# A helical minibinder at the surface of Doc toxin

The starting design is an 85-residue minibinder that lays two helices against Doc toxin, the Death on curing protein, from Cyanophyceae.

Target sequence: MSQVSWLESALSDIQRHIETLQKSAPDAVDEFAEVIIHAGNSLETFPKRYPVVRQNSVIRKMPVPFGKYGYCLYYVVSDDDVLILQVMHGRESSPY

Starting design: MPTPEEREERRFDILERFARRMLRAIEIVTAAAGGDPEFRRRAIAIGEPYLERLIERLREGGGDISEEELEEIFREFLRELLRAR

Predicted structure:
């Protein structure tokens, strides 16, 4: 079992997406929050099942289906520790 | 002026390089401390706010950060890591 930690940046990303959904799809807010948190916490088991973003990267990308474009969790794994760094919408201009 | 795509790639490169360097430092110091898993977990917790600070700075700077500032963040992390031994 790995220990999953959410960085403040990732929690802030979730809040930002909630604010966007409250404007465009308010009925989806509670489900979005549940889906994202469940997806990230599922990394307690087999956290290396999603690929690194590119060759020699330590950063992994987990796609999370939700809505038309989905979201992605970006995280690193060190032994039994998982750090979730960012949560990005599929249409965002992000560092990845 | 860099394009949005060039800024995105540079932010990823900077963040990825820092994360790799941080994790390598944690591996080296943990091995020197006898491979203690409790120390390794503490070392990860020490690194979290430095990763957060880097991400925040990259977001504020439009994907750019000076090499001097990068090294300062890493040096502060490393000092705290070594103190925790």
């Amino acid at each position: 079992m790995s220990q999953v930690s959410w960085l403040e940046s990732a929690l802030s990303d979730i809040q930002r997406h909630i604010e966007t959904l409250q404007k465009s799809a308010p009925d989806a807010v509670d489900e979005f929050a549940e889906v994202i948190i469940h997806a990230g916490n599922s990394l307690e088991t087999f956290p290396k099942r999603y690929p690194v973003v590119r060759q020699n990267s330590v950063i992994r990308k987990m796609p999370v289906p939700f809505g038309k474009y989905g979201y992605c969790l970006y995280y690193v794994v060190s032994d039994d520790d998982v750090l979730i760094l960012q949560v990005m919408h599929g249409r965002e201009s992000s560092p990845y | 002026m860099p394009t949005p795509e060039e800024r995105e790639e540079r932010r990823f490169d900077i963040l990825e390089r820092f994360a790799r360097r941080m994790l390598r430092a944690i591996e080296i110091v943990t091995a020197a401390a006898g491979g203690d898993p409790e120390f390794r977990r503490r070392a990860i917790a020490i690194g979290e706010p430095y990763l957060e600070r880097l991400i925040e700075r990259l977001r504020e700077g439009g994907g750019d950060i000076s090499e001097e500032e990068l090294e300062e963040i890493f040096r502060e992390f490393l000092r705290e890591l070594l103190r925790a031994r």

All structures and outcomes here are computed rather than measured, each effect reflecting how a predictive model rates the interface.

Helix 1 of the binder lies along two target loops. Its E8 and F12 rest on the target's C-terminal tail, S94 to Y96, while its D13, L15, E16, R20 and L23 follow the target loop from R54 to I59. Helix 2 crosses the target's strands with R41, I44 and E48, pairs its R40 with target D79, and reaches the target's first helix with E52, I55 and R59. Each candidate is made from the best design so far, called the baseline, and is compared with it.

## Helix 1 and the end of helix 2

The first candidate carries F12→Y in helix 1, and predicted binding is much weaker. In the baseline, the phenylalanine lies against target P95 and Y96, whereas the tyrosine variant cannot be placed reliably on the target. Tyrosine adds only a hydroxyl group, which suggests that the site has little room for a polar tip on the ring, or no good hydrogen-bond partner for it.

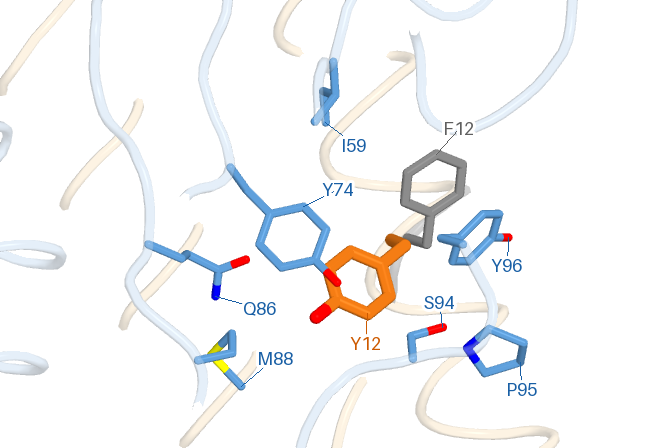
Binder F12→Y is shown with the old side chain in gray, the new one in orange, and target residues including I59, Y74, P95 and Y96 in blue. The close-ups each come from a single predicted structure, whose polar contacts are dashed; the description keeps to bonds found in a majority of the models.

Combining E16→D in helix 1 with I55→G in helix 2 weakens predicted binding. The glutamate simply leans on target S57, while the shorter aspartate hydrogen-bonds to S57 and to the backbone of target V58 and I59. Glycine, however, gives up the isoleucine's contact with target S9. Binder L15 also leaves target I59, and binder R59 loses its salt bridge to target D13. These losses may outweigh the new hydrogen bonds, although the effects of the two replacements cannot be separated.

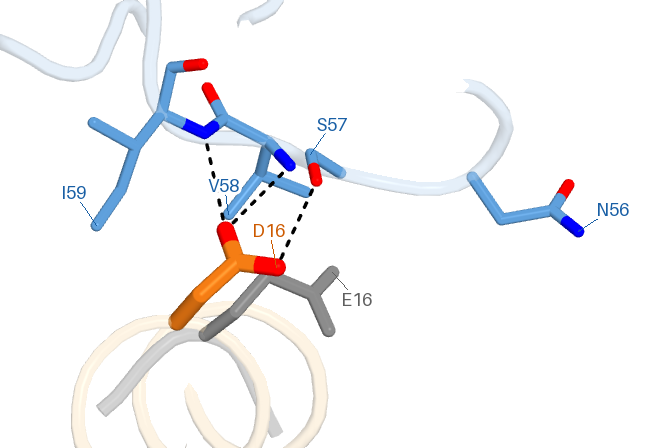
Binder E16→D appears beside target N56, S57, V58 and I59.

With E8→G, early in helix 1, predicted binding is weaker. The glutamate rests against target S94 and P95, but glycine only grazes P95. Lost packing is one plausible cost, and glycine's poor tendency to form a helix is another.

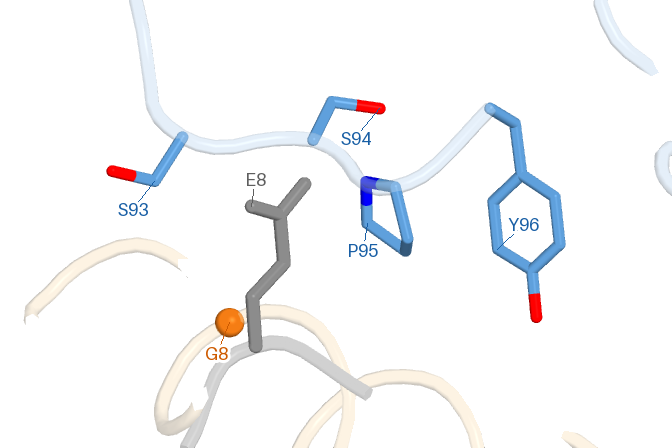
Binder E8→G is drawn with the target's tail, S93 to Y96.

The pair A19→R in helix 1 and R59→K in helix 2 gives much weaker predicted binding. Originally the alanine just brushes target V58 and binder R59 pairs with target D13, but the candidate has no dependable placement. A long, charged arginine may fit badly where a methyl group faces a valine, though the lysine could also contribute despite keeping the positive charge.

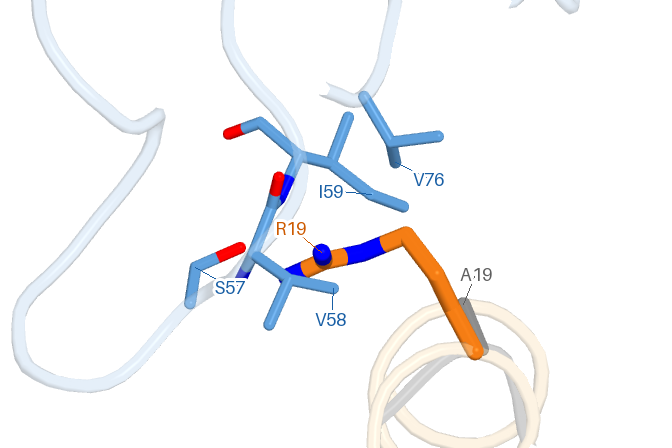
Binder A19→R is overlaid on the baseline's pose, near target S57, V58, I59 and V76.

Further along helix 1, L23→F makes predicted binding weaker. Leucine sits on target V58, whereas phenylalanine reaches across to V76, S78 and L83 on the target's strands. Binder R40 gains a hydrogen bond to target S78 and a salt bridge to target D81, but binder R20 slips off target V58. The exchange suggests that covering this valine is worth more than the added contacts nearby.

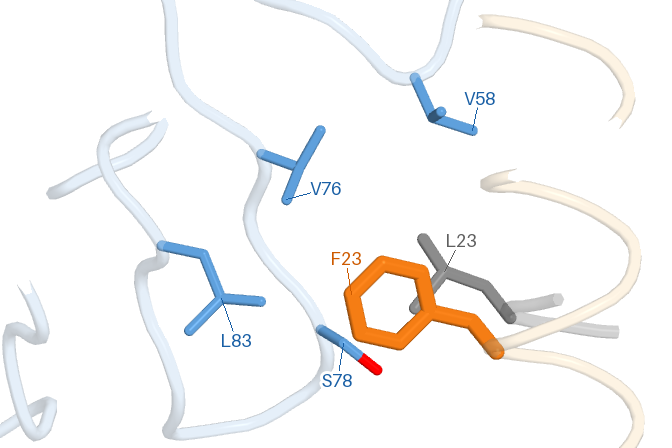
Binder L23→F is shown among target V58, V76, S78 and L83.

## The target's loops and the start of its first helix

Predicted binding is far weaker when L15→Y in helix 1 accompanies E52→K in helix 2. The baseline's leucine touches target I59 and its glutamate lies against target E8, but the candidate's position is too uncertain for new contacts to be read. Lysine might seem a natural partner for a target glutamate. Any such benefit is either absent or hidden by the bulkier, more polar residue at binder position 15.

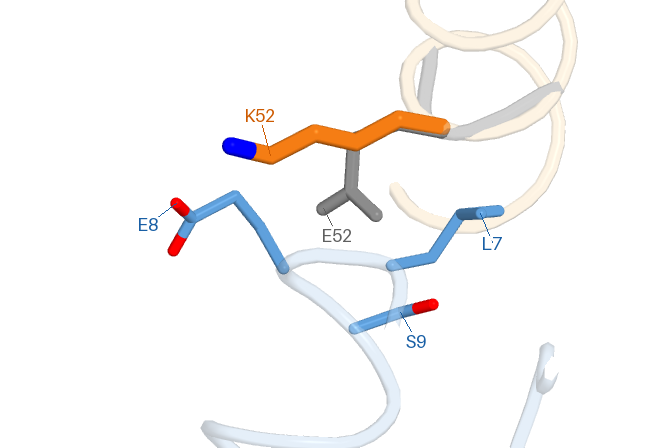
Binder E52→K is superimposed on the baseline's pose beside target L7, E8 and S9.

The next candidate joins E8→Y with E16→R, both in helix 1, and its predicted binding is much weaker. The replaced glutamates contact target S94 and P95 and target S57, respectively, and no trustworthy arrangement emerges without them. Arginine would bring a long, positive side chain close to target R54, a possible source of repulsion, but the tyrosine's share is unknown.

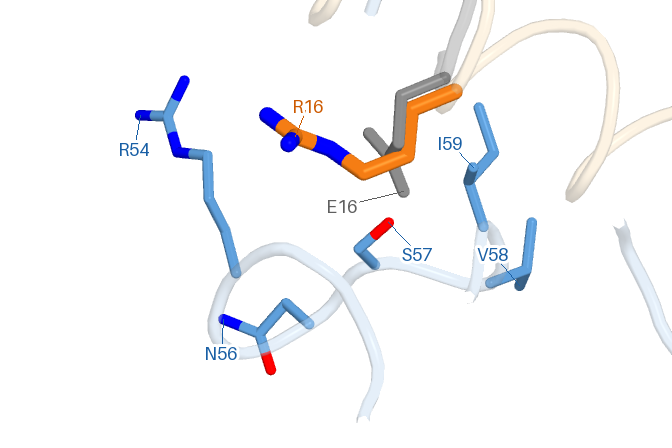
Binder E16→R is drawn against target R54 and N56 to I59.

Making F12→Y together with L23→V also leaves predicted binding much weaker. In the baseline these residues hold target P95 and Y96 on one side and target V58 on the other, while the candidate finds no convincing fit. Because the tyrosine alone already causes a large predicted loss, this result says little about valine at binder position 23.

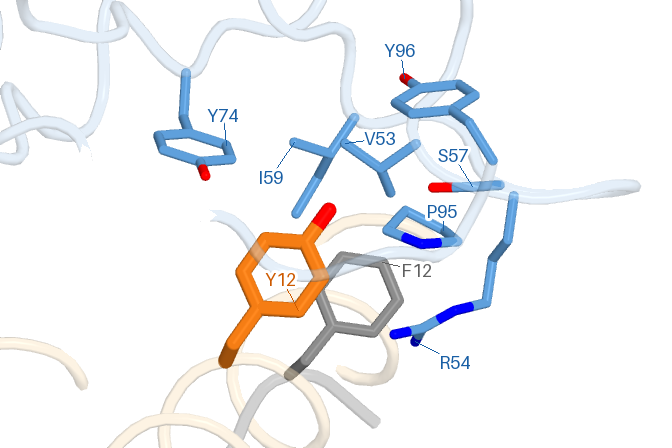
Binder F12→Y is shown with target residues including V53, I59, Y74, P95 and Y96.

The single replacement E8→M gives stronger predicted binding. Where the glutamate packs against target S94 and P95, methionine makes only glancing contact with S93, S94 and P95, so the contacts do not explain the gain. One possibility is that removing a negative charge near the target's C-terminus helps, provided the new residue supports the helix, as methionine does and glycine does not. This candidate becomes the baseline, and M8 is carried forward.

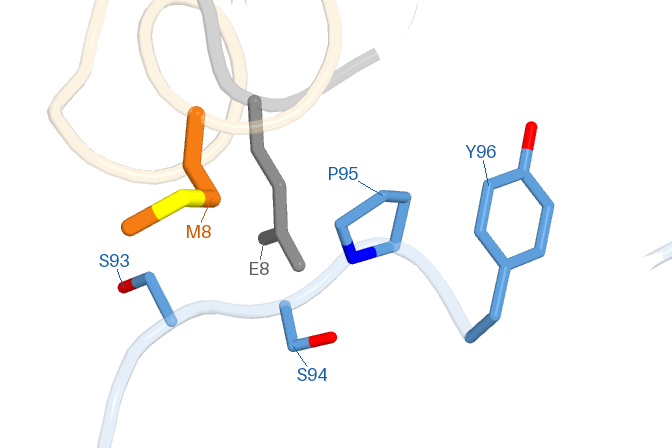
Binder E8→M appears alongside target S93, S94, P95 and Y96.

## Helix 2 and the target's acidic patches

Replacement E52→L makes predicted binding much weaker. In the new baseline, binder E52 lies against target E8 and hydrogen-bonds to its backbone, whereas the leucine variant has no well-defined position. Backbone amides at the start of a helix often lack partners and welcome an acceptor. Leucine cannot supply one, which is a likely reason for the loss.

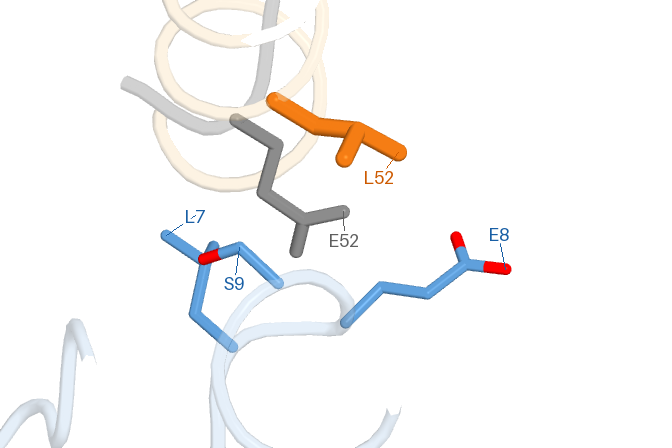
Binder E52→L is shown next to target L7, E8 and S9.

For E5→T in helix 1 with I44→K in helix 2, predicted binding is far weaker. Binder position 5 makes no lasting contact in either form. Isoleucine packs against target S78, D81 and L83, while lysine instead bonds to the backbone of S78 and forms salt bridges with target D79 and D81. Meanwhile, binder F12 loses target V53, I59 and Y96, and binder R59 comes close to the similarly charged target R16. Salt bridges, which must compete with water, appear not to repay the lost nonpolar packing, though neither replacement is tested alone.

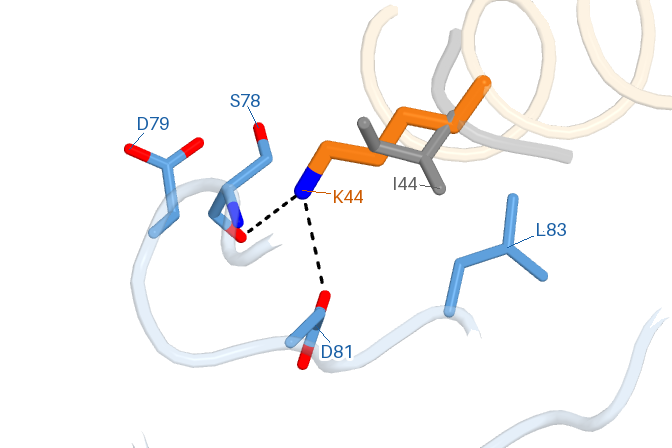
Binder I44→K is drawn with target S78, D79, D81 and L83.

## Around target R54 and the neighboring strands

A candidate with E16→M alone shows much weaker predicted binding. In the current baseline, the glutamate forms a salt bridge with target R54, hydrogen-bonds to target S57, and lies against S57 and I59. With methionine, the model cannot settle on a bound arrangement. Since methionine has similar reach but no carboxylate, the polar interactions are probably what this loop requires.

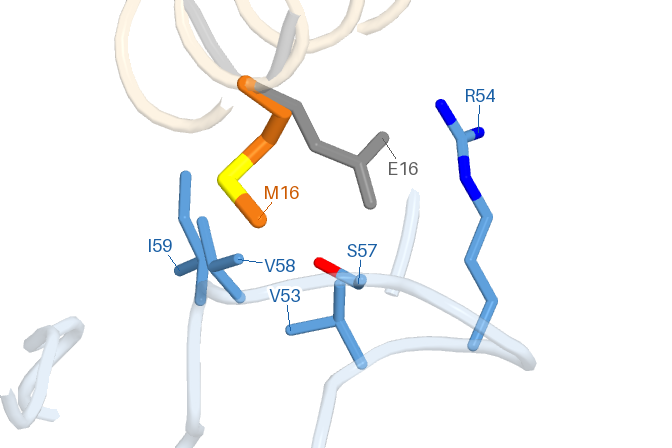
Binder E16→M is laid onto the baseline's pose near target V53, R54, S57, V58 and I59.

Together, E5→N and E9→M in helix 1 weaken predicted binding greatly. Binder position 5 still has no steady partner, and methionine touches target P95 just as the glutamate does. The differences lie elsewhere: binder F12 trades target V53 and I59 for M88, and binder R59 loses a hydrogen bond to target Q86 while nearing target R16. Removing these negative charges may shift how helix 1 sits, but the local contacts offer no clear explanation.

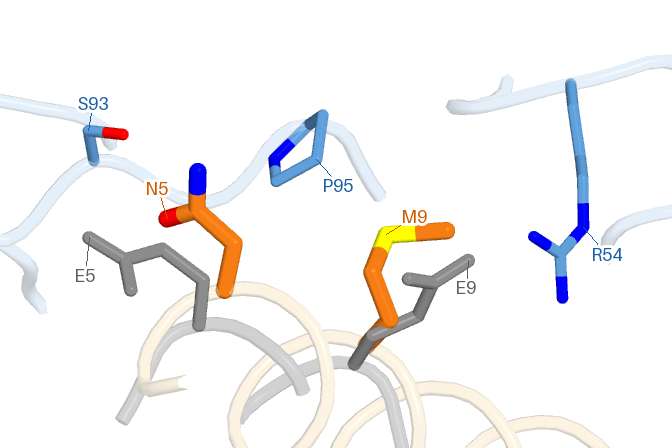
Binder E9→M and E5→N are shown with target R54, S93 and P95.

When E16→D is paired with I44→L, predicted binding is much stronger. Aspartate gives up the salt bridge to target R54, keeps the contacts with target S57 and I59, and adds hydrogen bonds to the backbone of target V58 and I59. Leucine covers the same target residues as isoleucine, namely S78, D81 and L83. Binder R59 approaches target R16 here too, so that proximity does not rule out a gain.

The short aspartate may fasten the loop more closely, and leucine generally suits a helix better than isoleucine, but neither can take sole credit. The same backbone bonds appear in the earlier candidate containing I55→G, which points to glycine as the likelier liability there. Both D16 and L44 join M8 in the baseline.

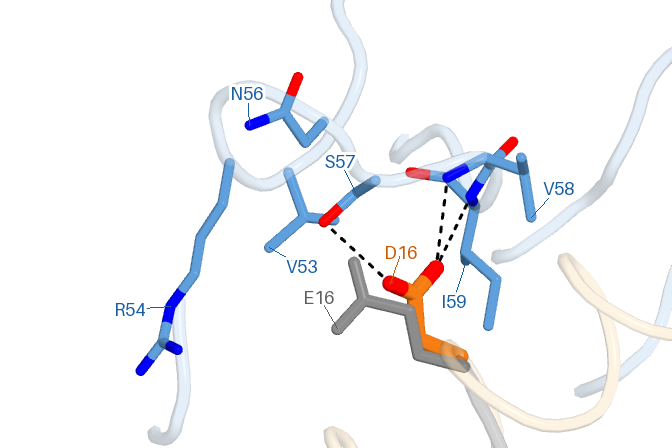
Binder E16→D appears with target V53, R54 and N56 to I59.

Introducing L23→R and L44→Y makes predicted binding far weaker. The baseline's leucines cover target V58 and the neighboring patch of target S78, D81 and L83, and no reliable complex is obtained once they are replaced. A charge and a large ring may be too much for this partly nonpolar surface, although either could be responsible.

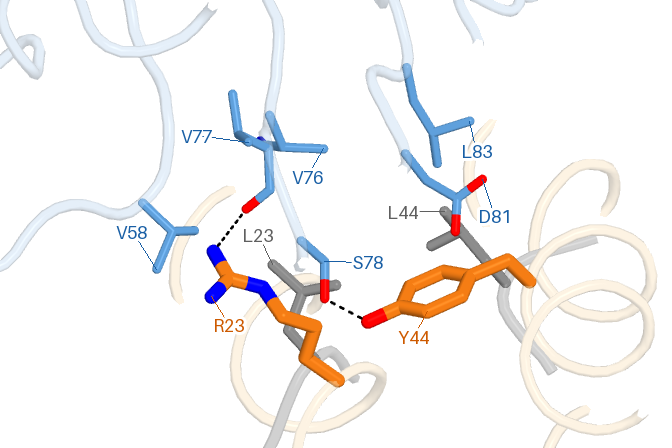
Binder L23→R and L44→Y are drawn near target V58, V76, S78, D81 and L83.

## The target's tail and first helix

The combination of E9→P and E52→Q yields weaker predicted binding. Binder E9 in this baseline forms a salt bridge with target R54 and rests on target P95 and Y96, whereas proline scarcely reaches target S94 and may distort helix 1. Glutamine preserves the backbone hydrogen bond to target E8 and removes a close pairing of negative charges, but loses contact with target L7. Binder F12 also parts from target Y74, and binder L44 from target L83. Proline is the more obvious suspect, though its effect is not isolated.

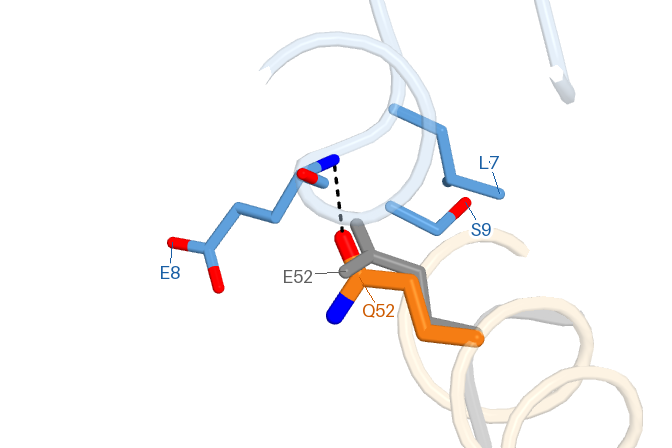
Binder E52→Q is shown beside target L7, E8 and S9.

With F12→Y and D13→Q side by side in helix 1, predicted binding is weaker. Phenylalanine nestles among target V53, I59, Y74 and Y96, while tyrosine lies against only S94 and Y96. Binder D13 has a salt bridge to target R54 and a hydrogen bond to target Y96, which glutamine reduces to a faint touch on R54. Both replacements give up interactions, so both plausibly contribute, and the baseline is retained.

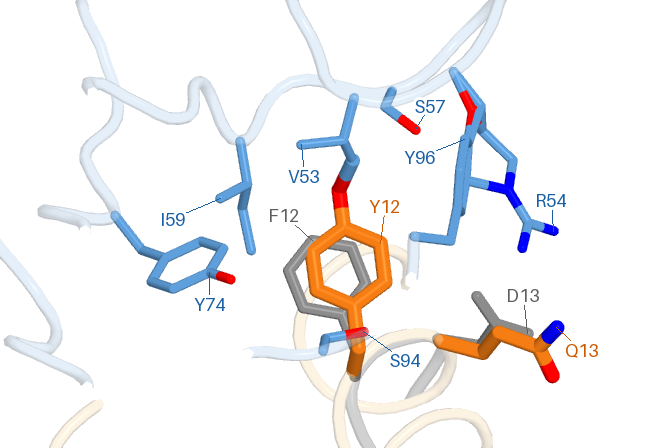
Binder F12→Y and D13→Q are drawn with target residues including V53, R54, I59, Y74, S94 and Y96.

## The interface as a whole

The best design overall carries E8→M, E16→D and I44→L. Its predicted binding is much stronger than that of the starting design, and its interface is modelled with confidence.

Final design: MPTPEERMERRFDILDRFARRMLRAIEIVTAAAGGDPEFRRRALAIGEPYLERLIERLREGGGDISEEELEEIFREFLRELLRAR

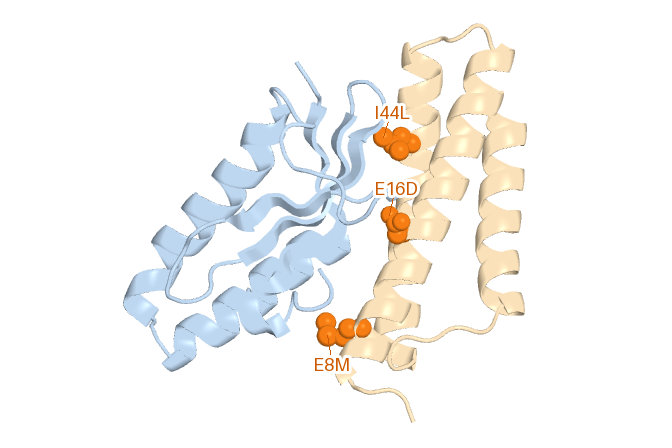
The whole final complex is shown with the target in pale blue, the binder in pale orange, and side chains that differ from the start as orange spheres.

On helix 1, the predictions favor close nonpolar packing flanked by acidic side chains. Phenylalanine suits binder position 12, among target V53, I59, Y74 and Y96, and leucines at binder positions 15 and 23 cover target I59 and V58. Binder E9 and D13 pair with target R54, while an aspartate at binder position 16 reaches the backbone of the same loop. Methionine is preferred to glutamate or glycine at binder position 8, although it makes little contact.

On helix 2, the predictions favor an aliphatic residue at position 44, over target L83, and a hydrogen-bond acceptor at position 52 for the backbone of target E8. Binder I55 supplies packing against target S9. Binder R40, R41 and R59 meet target D79, D81 and D13, and binder E48 lies on target L7 and L83, but the individual worth of these contacts is untested.

The clearest things to avoid in the binder are tyrosine at position 12, phenylalanine at 23, glycine at 8, and nonpolar replacements at 16 or 52. Paired replacements argue more tentatively against glycine or proline elsewhere in the contacting helices, tyrosine at 15 or 44, and new positive charges along the binding face. On this target, added contacts do not ensure stronger predicted binding, particularly when they displace the packing around target V58 and I59.